Scientist: The target is a STAS/SEC14 domain-containing protein from Myxococcota: MTRHSGGPDPNQQVCFALVEAVDTSQRPLVRITLEPTPTLESFDQIFAEVELELARRESICVLADAEQTTRIDLAHVKRFAEFGETNHKMLEAYVRALAFVVPSAMVRGALKVAFQLKPPPHPFSVCKTRDEAEAYLQPFISILA

The starting minibinder is: NEEDEKQFRLLKRLVREEIEEFREEGGSTEEIKEFLEFLLVFLKVNGFSDRFIKYVEDKLKEV

In silico complex, binder last:
Amino acid sequence: MTRHSGGPDPNQQVCFALVEAVDTSQRPLVRITLEPTPTLESFDQIFAEVELELARRESICVLADAEQTTRIDLAHVKRFAEFGETNHKMLEAYVRALAFVVPSAMVRGALKVAFQLKPPPHPFSVCKTRDEAEAYLQPFISILA
Amino acid sequence: NEEDEKQFRLLKRLVREEIEEFREEGGSTEEIKEFLEFLLVFLKVNGFSDRFIKYVEDKLKEV
Repeated sequence: MTRHSGGPDPNQQVCFALVEAVDTSQRPLVRITLEPTPTLESFDQIFAEVELELARRESICVLADAEQTTRIDLAHVKRFAEFGETNHKMLEAYVRALAFVVPSAMVRGALKVAFQLKPPPHPFSVCKTRDEAEAYLQPFISILA
Repeated sequence: NEEDEKQFRLLKRLVREEIEEFREEGGSTEEIKEFLEFLLVFLKVNGFSDRFIKYVEDKLKEV
């Protein structure tokens, strides 16, 4: 929420403002948390932050958490594809592994098919839970330590 | 051409395998539709040829 017009209660603003989409506090692990219904603007903000992280030219592992996400439109899928094309070389060079957290078995199945047709430039896993995603990433994180 | 044909055979195999697995595990018609709809969006966005899109659309009609 980028704007309040009625002089809001600081506690209300603190609760919303503490939801960070891209969390880099645990490098080399970068955590991305998607909203239930992301806007194109929120996607662009996430991508811009990831581009800044890639510009550091330091290897990372990414946990992309879509557990709360209930809807992604065609426009979001297109923006994700464009991001991957634009940043293909940087992703290949600096993302050691990526794990998606997707609780829907159907969406996970679709992602598995999609990535066999168009593989990302790095190792990846599509996981049901955060624990599975963290377990997948752990060996890659350990190598970077 | 050759890569496109290889990818199309892979798409058909993977879609059939995923649908069979979903049904064996008790997956609902709505869940299978969600899988196909997501895949359809992916194919369109990534510029796969019409035969890929039509295959998934036909599968969606069968469900």

Every structure here is computed rather than measured, as is every gain, loss or lack of change.

What do the binder mutations p.Gln7Leu and p.Leu14Val do?

Colleague: Predicted affinity falls sharply. In the binder's first helix, Gln7 hydrogen-bonds to the backbone of target Leu117, whereas Leu7 only grazes that residue. The shorter Val14 keeps target Val113 but loses Gln116. Either loss could matter.

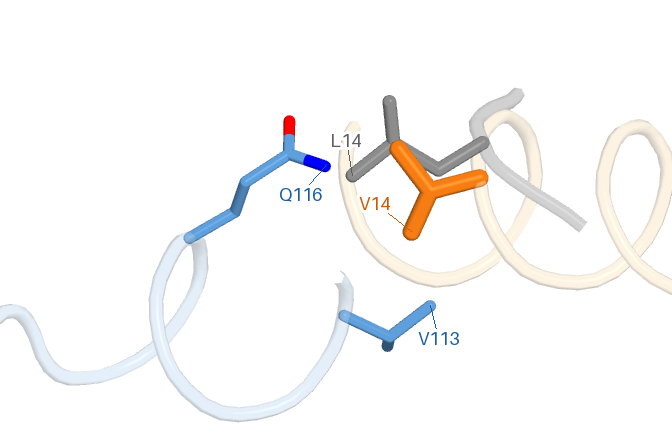
Mutation p.Leu14Val beside target Val113 and Gln116, with the old side chain gray, the new one orange and target residues blue. Only one of the repeated predictions is pictured each time, with dashes for its possible hydrogen bonds; the description keeps to bonds found in a majority of the models.

Scientist: What about p.Glu31Val with p.Phe35Asn?

Colleague: This variant is expected to be a much weaker binder, and cannot be placed reliably. In the second helix, Glu31 touched target Met106, while Phe35 covered Met106, Gly109, Ala110 and Val113. A small, polar asparagine probably cannot replace a ring on that nonpolar surface.

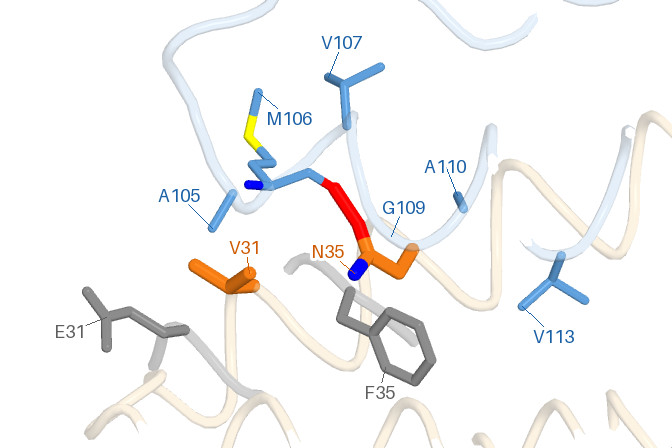
Mutations p.Phe35Asn and p.Glu31Val with target Met106, Gly109, Ala110 and Val113.

Scientist: And p.Glu37Arg with p.Phe42Met?

Colleague: Predicted affinity rises, making this the incumbent. Binder Phe42 lay against target Ala114 and Leu117; Met42 meets Leu111 and Ala114, perhaps because a flexible chain fits better there. Binder Asn46 loses its hydrogen bond to target Lys118. Position 37 has no lasting contact before or after, but may still contribute.

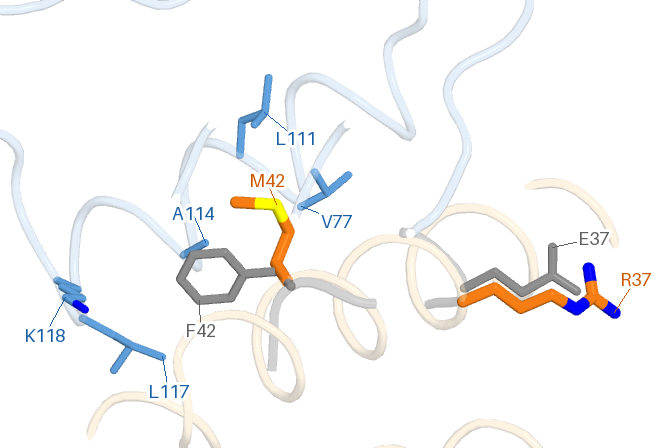
Mutations p.Phe42Met and p.Glu37Arg with target Leu111, Ala114 and Leu117.

Scientist: How do p.Glu18Thr, p.Glu31Ile and p.Met42Ile fare?

Colleague: A weaker binder is expected. Ile42 trades target Leu111 for Ala110, and binder Phe38 also loses Leu111, suggesting that reaching this leucine matters. However, Ile31 also loosens contact with target Met106. Position 18 stays marginal.

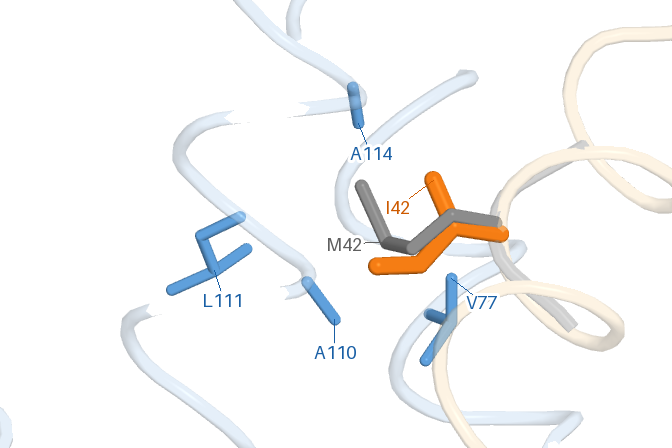
Mutation p.Met42Ile with target Ala110, Leu111 and Ala114.

Scientist: What happens with p.Glu2Lys, p.Gln7Leu and p.Leu60Ile?

Colleague: The variant is expected to be a stronger binder and becomes the incumbent. Leu7 replaces a backbone hydrogen bond to target Leu117 with nonpolar packing, while binder positions 2 and 60 make no stable contact. Leu7 also appeared in the first variant, which casts suspicion on Val14 there, although the backgrounds differ.

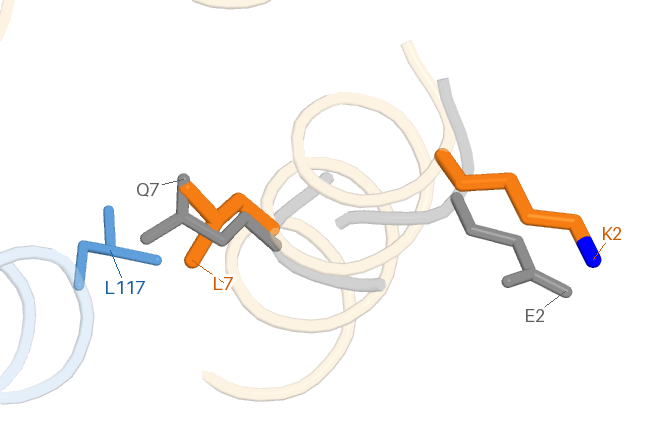
Mutations p.Gln7Leu and p.Glu2Lys with target Leu117.

Scientist: What of p.Phe22Tyr, p.Leu39Met and p.Phe48Leu?

Colleague: Predicted affinity falls steeply. Tyr22 adds a hydrogen bond to the backbone of target Ala105, and Met39 keeps target Ala110 and Val113. In a binder loop, though, Leu48 scarcely reaches target Leu117, where the phenylalanine rested. That lost packing may outweigh the new bond.

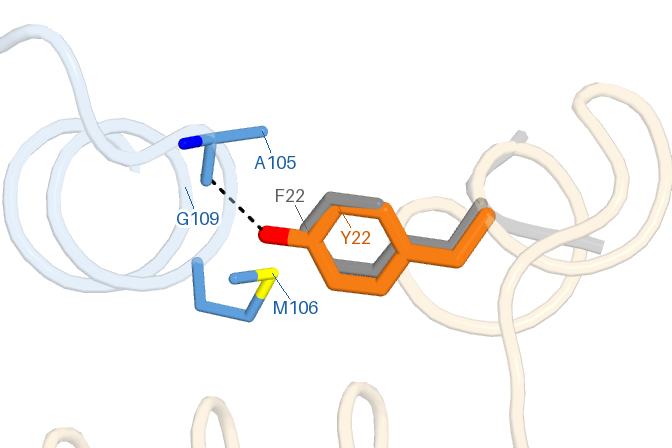
Mutation p.Phe22Tyr with target Ala105 and Met106.

Scientist: And p.Leu7Met with p.Leu14Ile?

Colleague: A far weaker binder is predicted. The contacts don't explain it: Met7 still meets target Leu117, and Ile14 still meets target Val113 and Gln116. Isoleucine, like valine, branches near the backbone, which may suit this helical position poorly.

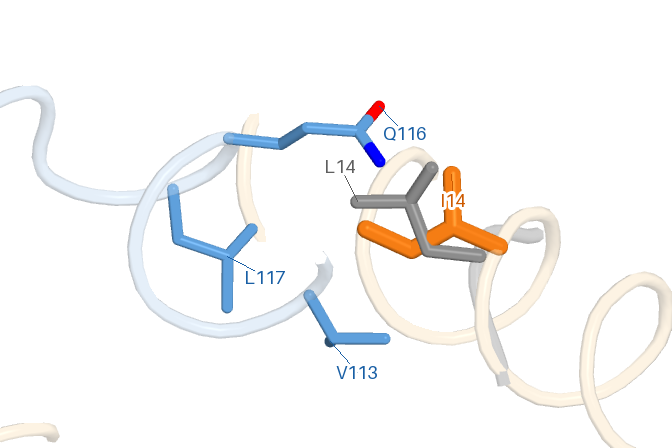
Mutation p.Leu14Ile with target Val113, Gln116 and Leu117.

Scientist: What do p.Phe38Ser and p.Met42Arg do?

Colleague: Predicted affinity falls greatly, and no dependable bound arrangement emerges. Binder Phe38 and Met42 together covered target Val107, Ala110, Leu111 and Ala114. Removing a ring and introducing a charge probably both work against this hydrophobic patch.

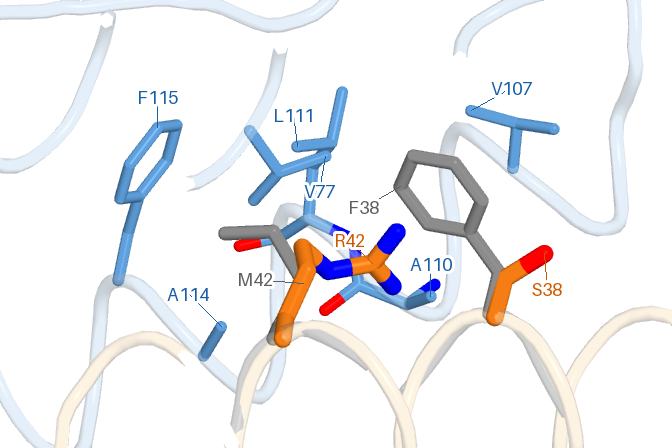
Mutations p.Met42Arg and p.Phe38Ser, overlaid on the incumbent's pose, with target Val107, Leu111 and Ala114.

Scientist: How about p.Leu11Arg, p.Phe22His and p.Val45Ser?

Colleague: The result is expected to bind much more weakly. Arg11 keeps target Leu117, but binder Leu7 and Leu10 lose it. His22 gives up target Met106, and Ser45 loses valine's packing against target Val77 and Lys78. New contacts from binder Glu18 and Arg37 apparently cannot compensate.

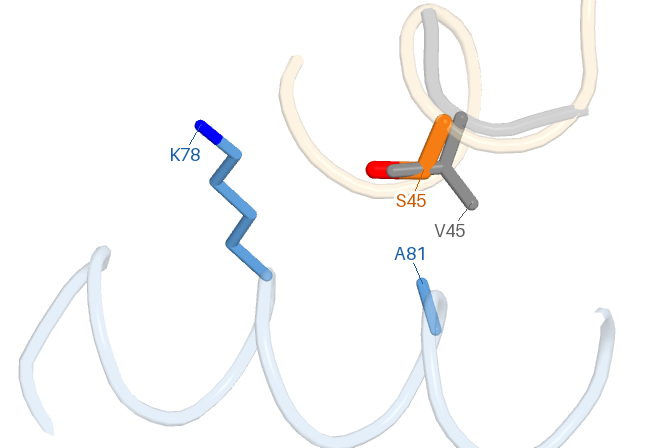
Mutation p.Val45Ser with target Lys78 and Ala81, the old binder overlaid on the new pose.

Scientist: And p.Glu18Tyr with p.Asn46Gln?

Colleague: Predicted affinity is about the same, so the incumbent stays. Tyr18 settles against target Gly109 and Val113, which glutamate only brushed. Gln46 adds hydrogen bonds with target Ala114 and Lys118. The extra contacts bring no evident benefit, perhaps because burying polar groups costs their bonds to water.

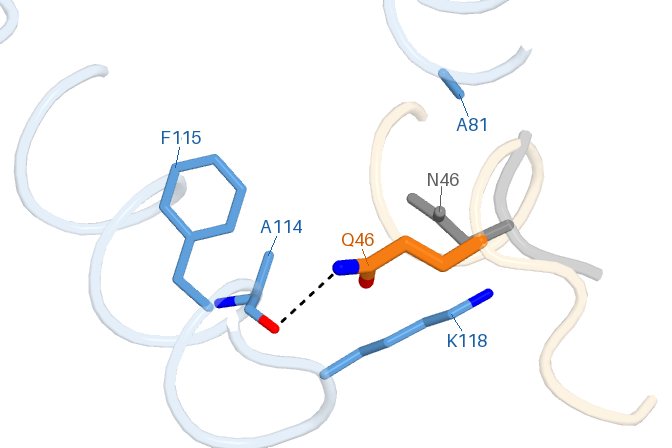
Mutation p.Asn46Gln with target Ala114 and Lys118.

Scientist: What about p.Glu34Arg with p.Asn46Asp?

Colleague: Predicted affinity holds roughly steady, and neither is kept. Binder position 34 still touches target Met106, and position 46 still touches target Lys118. Both seem tolerant of altered charge, unless their effects cancel.

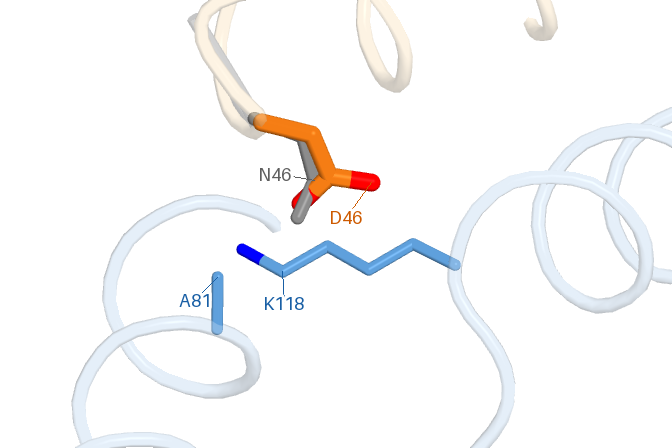
Mutation p.Asn46Asp with target Ala81 and Lys118.

Scientist: How do p.Phe22His and p.Glu31Trp fare?

Colleague: There is a large fall in predicted affinity. Trp31 maintains contact with target Met106, but His22 loses phenylalanine's hold on target Ala105 and Met106. Both His22 variants fare badly, suggesting that this smaller, more polar ring is a poor match, though neither isolates it.

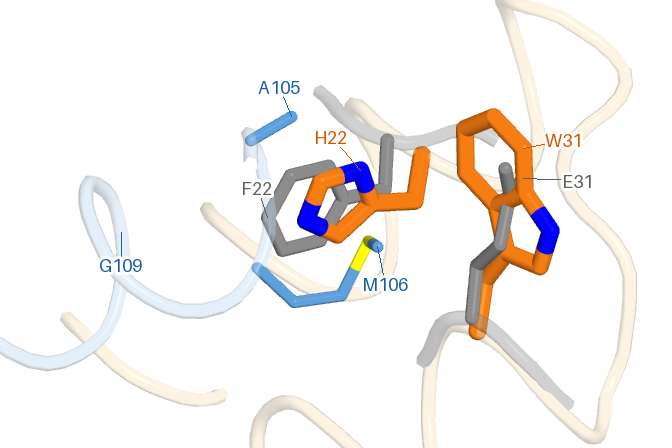
Mutations p.Phe22His and p.Glu31Trp with target Ala105 and Met106.

Scientist: And p.Leu11Phe with p.Phe35Tyr?

Colleague: This is expected to be a far weaker binder, with its placement uncertain. Binder Phe35 sat against target Gly109 and Ala110, where an added hydroxyl may find no room. The bulkier Phe11 could also disturb packing around target Leu117.

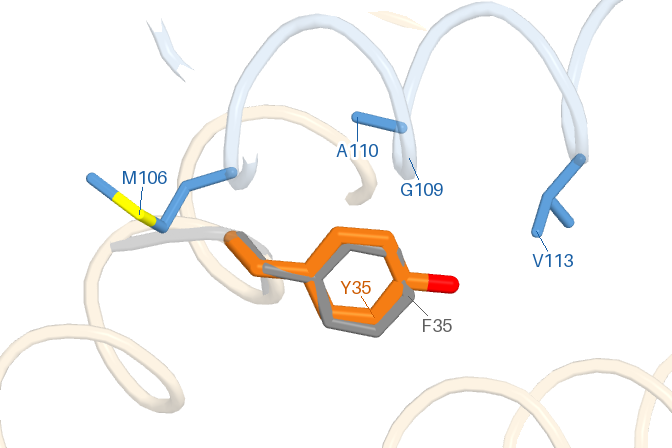
Mutation p.Phe35Tyr, overlaid on the incumbent's pose, with target Met106, Gly109, Ala110 and Val113.

Scientist: What follows from p.Leu10Ser and p.Val45Asp?

Colleague: Predicted affinity falls heavily. The binder shifts, forming salt bridges from its Asp45 to target Lys78 and from its Glu18 to target Lys112. Meanwhile, binder positions 7, 10 and 11 all lose target Leu117, and position 45 loses target Val77. Charge pairs seem a poor substitute for that packing.

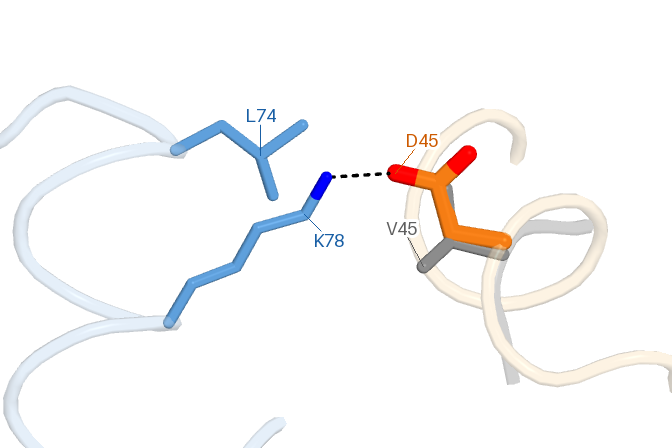
Mutation p.Val45Asp with target Leu74 and Lys78, the old binder overlaid on the new pose.

Scientist: What about p.Gly27Tyr with p.Asn46Tyr?

Colleague: Predicted affinity rises, and both join the incumbent. The binder's loop glycine had no steady contact, whereas Tyr27 reaches target Ala105 and Met106. Tyr46 keeps target Lys118 and adds Ala81. Binder Met42 also gains target Phe115, and binder Phe48 gains Lys118. The rings plausibly extend the interface at both ends, though their shares cannot be separated.

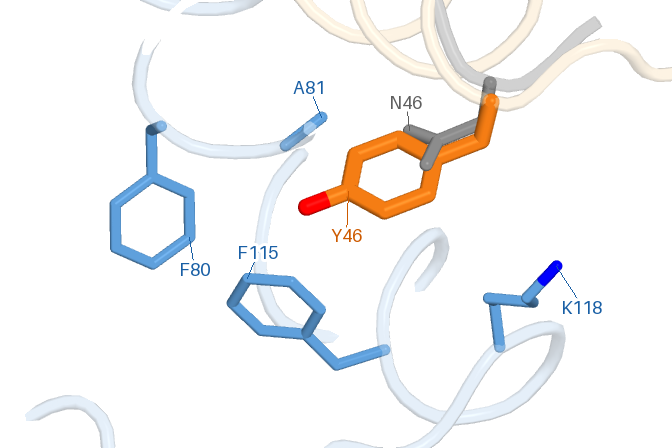
Mutation p.Asn46Tyr with target Ala81, Phe115 and Lys118.

Scientist: And p.Leu10Trp with p.Phe35Glu?

Colleague: A much weaker binder is expected, with no trustworthy placement. Glu35 would put a charge on the nonpolar surface that phenylalanine covered, which is probably costly. Trp10 might also crowd target Leu117, where leucine fitted.

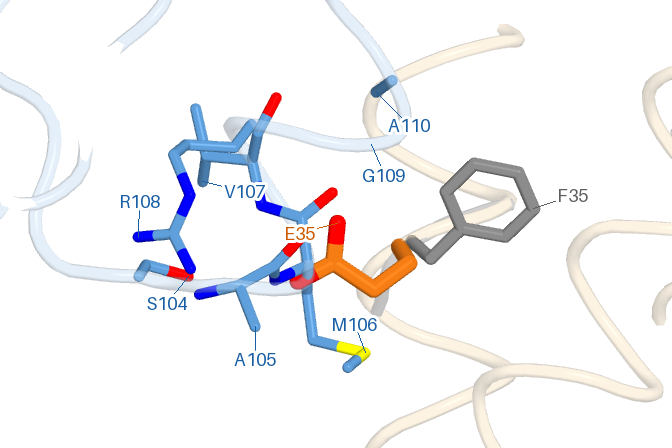
Mutation p.Phe35Glu, overlaid on the incumbent's pose, with target Met106, Gly109 and Ala110.

Scientist: What do p.Leu14Arg and p.Tyr27Phe do?

Colleague: Predicted affinity is essentially unchanged, and the incumbent stands. Arg14 preserves packing on target Val113 and Gln116, presumably through its long stem, and hydrogen-bonds to Gln116. Phe27 retains target Ala105 and Met106, suggesting that the ring matters more than the hydroxyl.

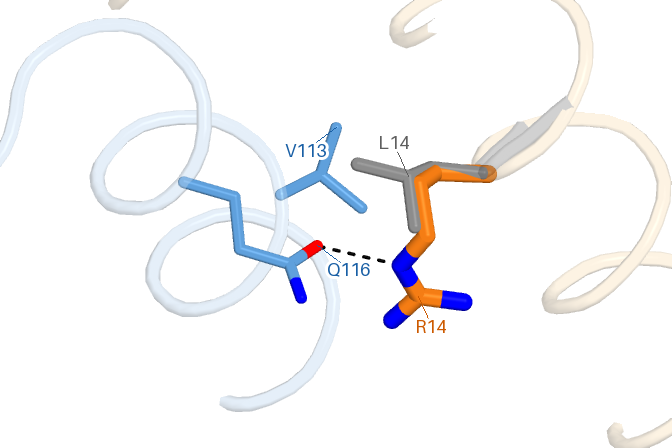
Mutation p.Leu14Arg with target Val113 and Gln116.

Scientist: Which design is best overall?

Colleague: The one carrying p.Glu2Lys, p.Gln7Leu, p.Gly27Tyr, p.Glu37Arg, p.Phe42Met, p.Asn46Tyr and p.Leu60Ile. It is expected to be a far stronger binder than the start, with a confidently modelled interface. Its sequence is: NKEDEKLFRLLKRLVREEIEEFREEGYSTEEIKEFLRFLLVMLKVYGFSDRFIKYVEDKIKEV

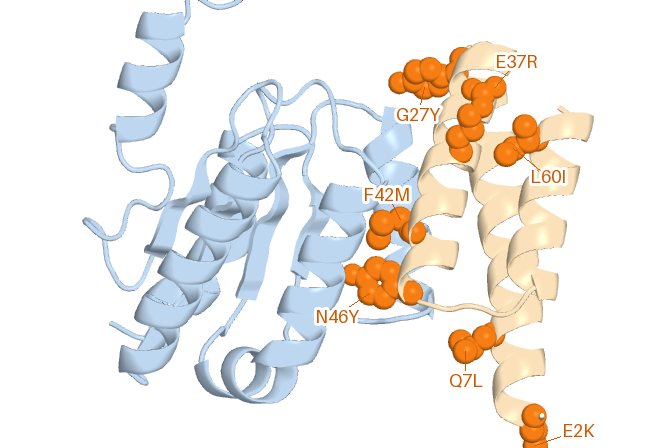
The final complex, with the target pale blue, the binder pale orange and side chains that differ from the start as orange spheres.

Scientist: What does this target want from a binder?

Colleague: The predictions favor nonpolar coverage of the target helix from Ala105 to Leu117. At the center, that means binder Phe35, Phe38 and Leu39, with a flexible Met42 reaching target Leu111. At one end, they favor rings at binder positions 22 and 27 against target Ala105 and Met106. At the other, binder Leu7, Leu10, Leu11 and Phe48 surround target Leu117. Alongside, binder Val41 and Val45 cover target Val77, and binder Tyr46 spans target Ala81 and Lys118.

Because the mutations come in groups, the warnings are inferences: avoid replacing binder Phe35, branching near the backbone at position 14, histidine at 22, and polar residues at 38, 42 or 45. In these predictions, an added hydrogen bond or salt bridge does not make up for lost hydrophobic packing.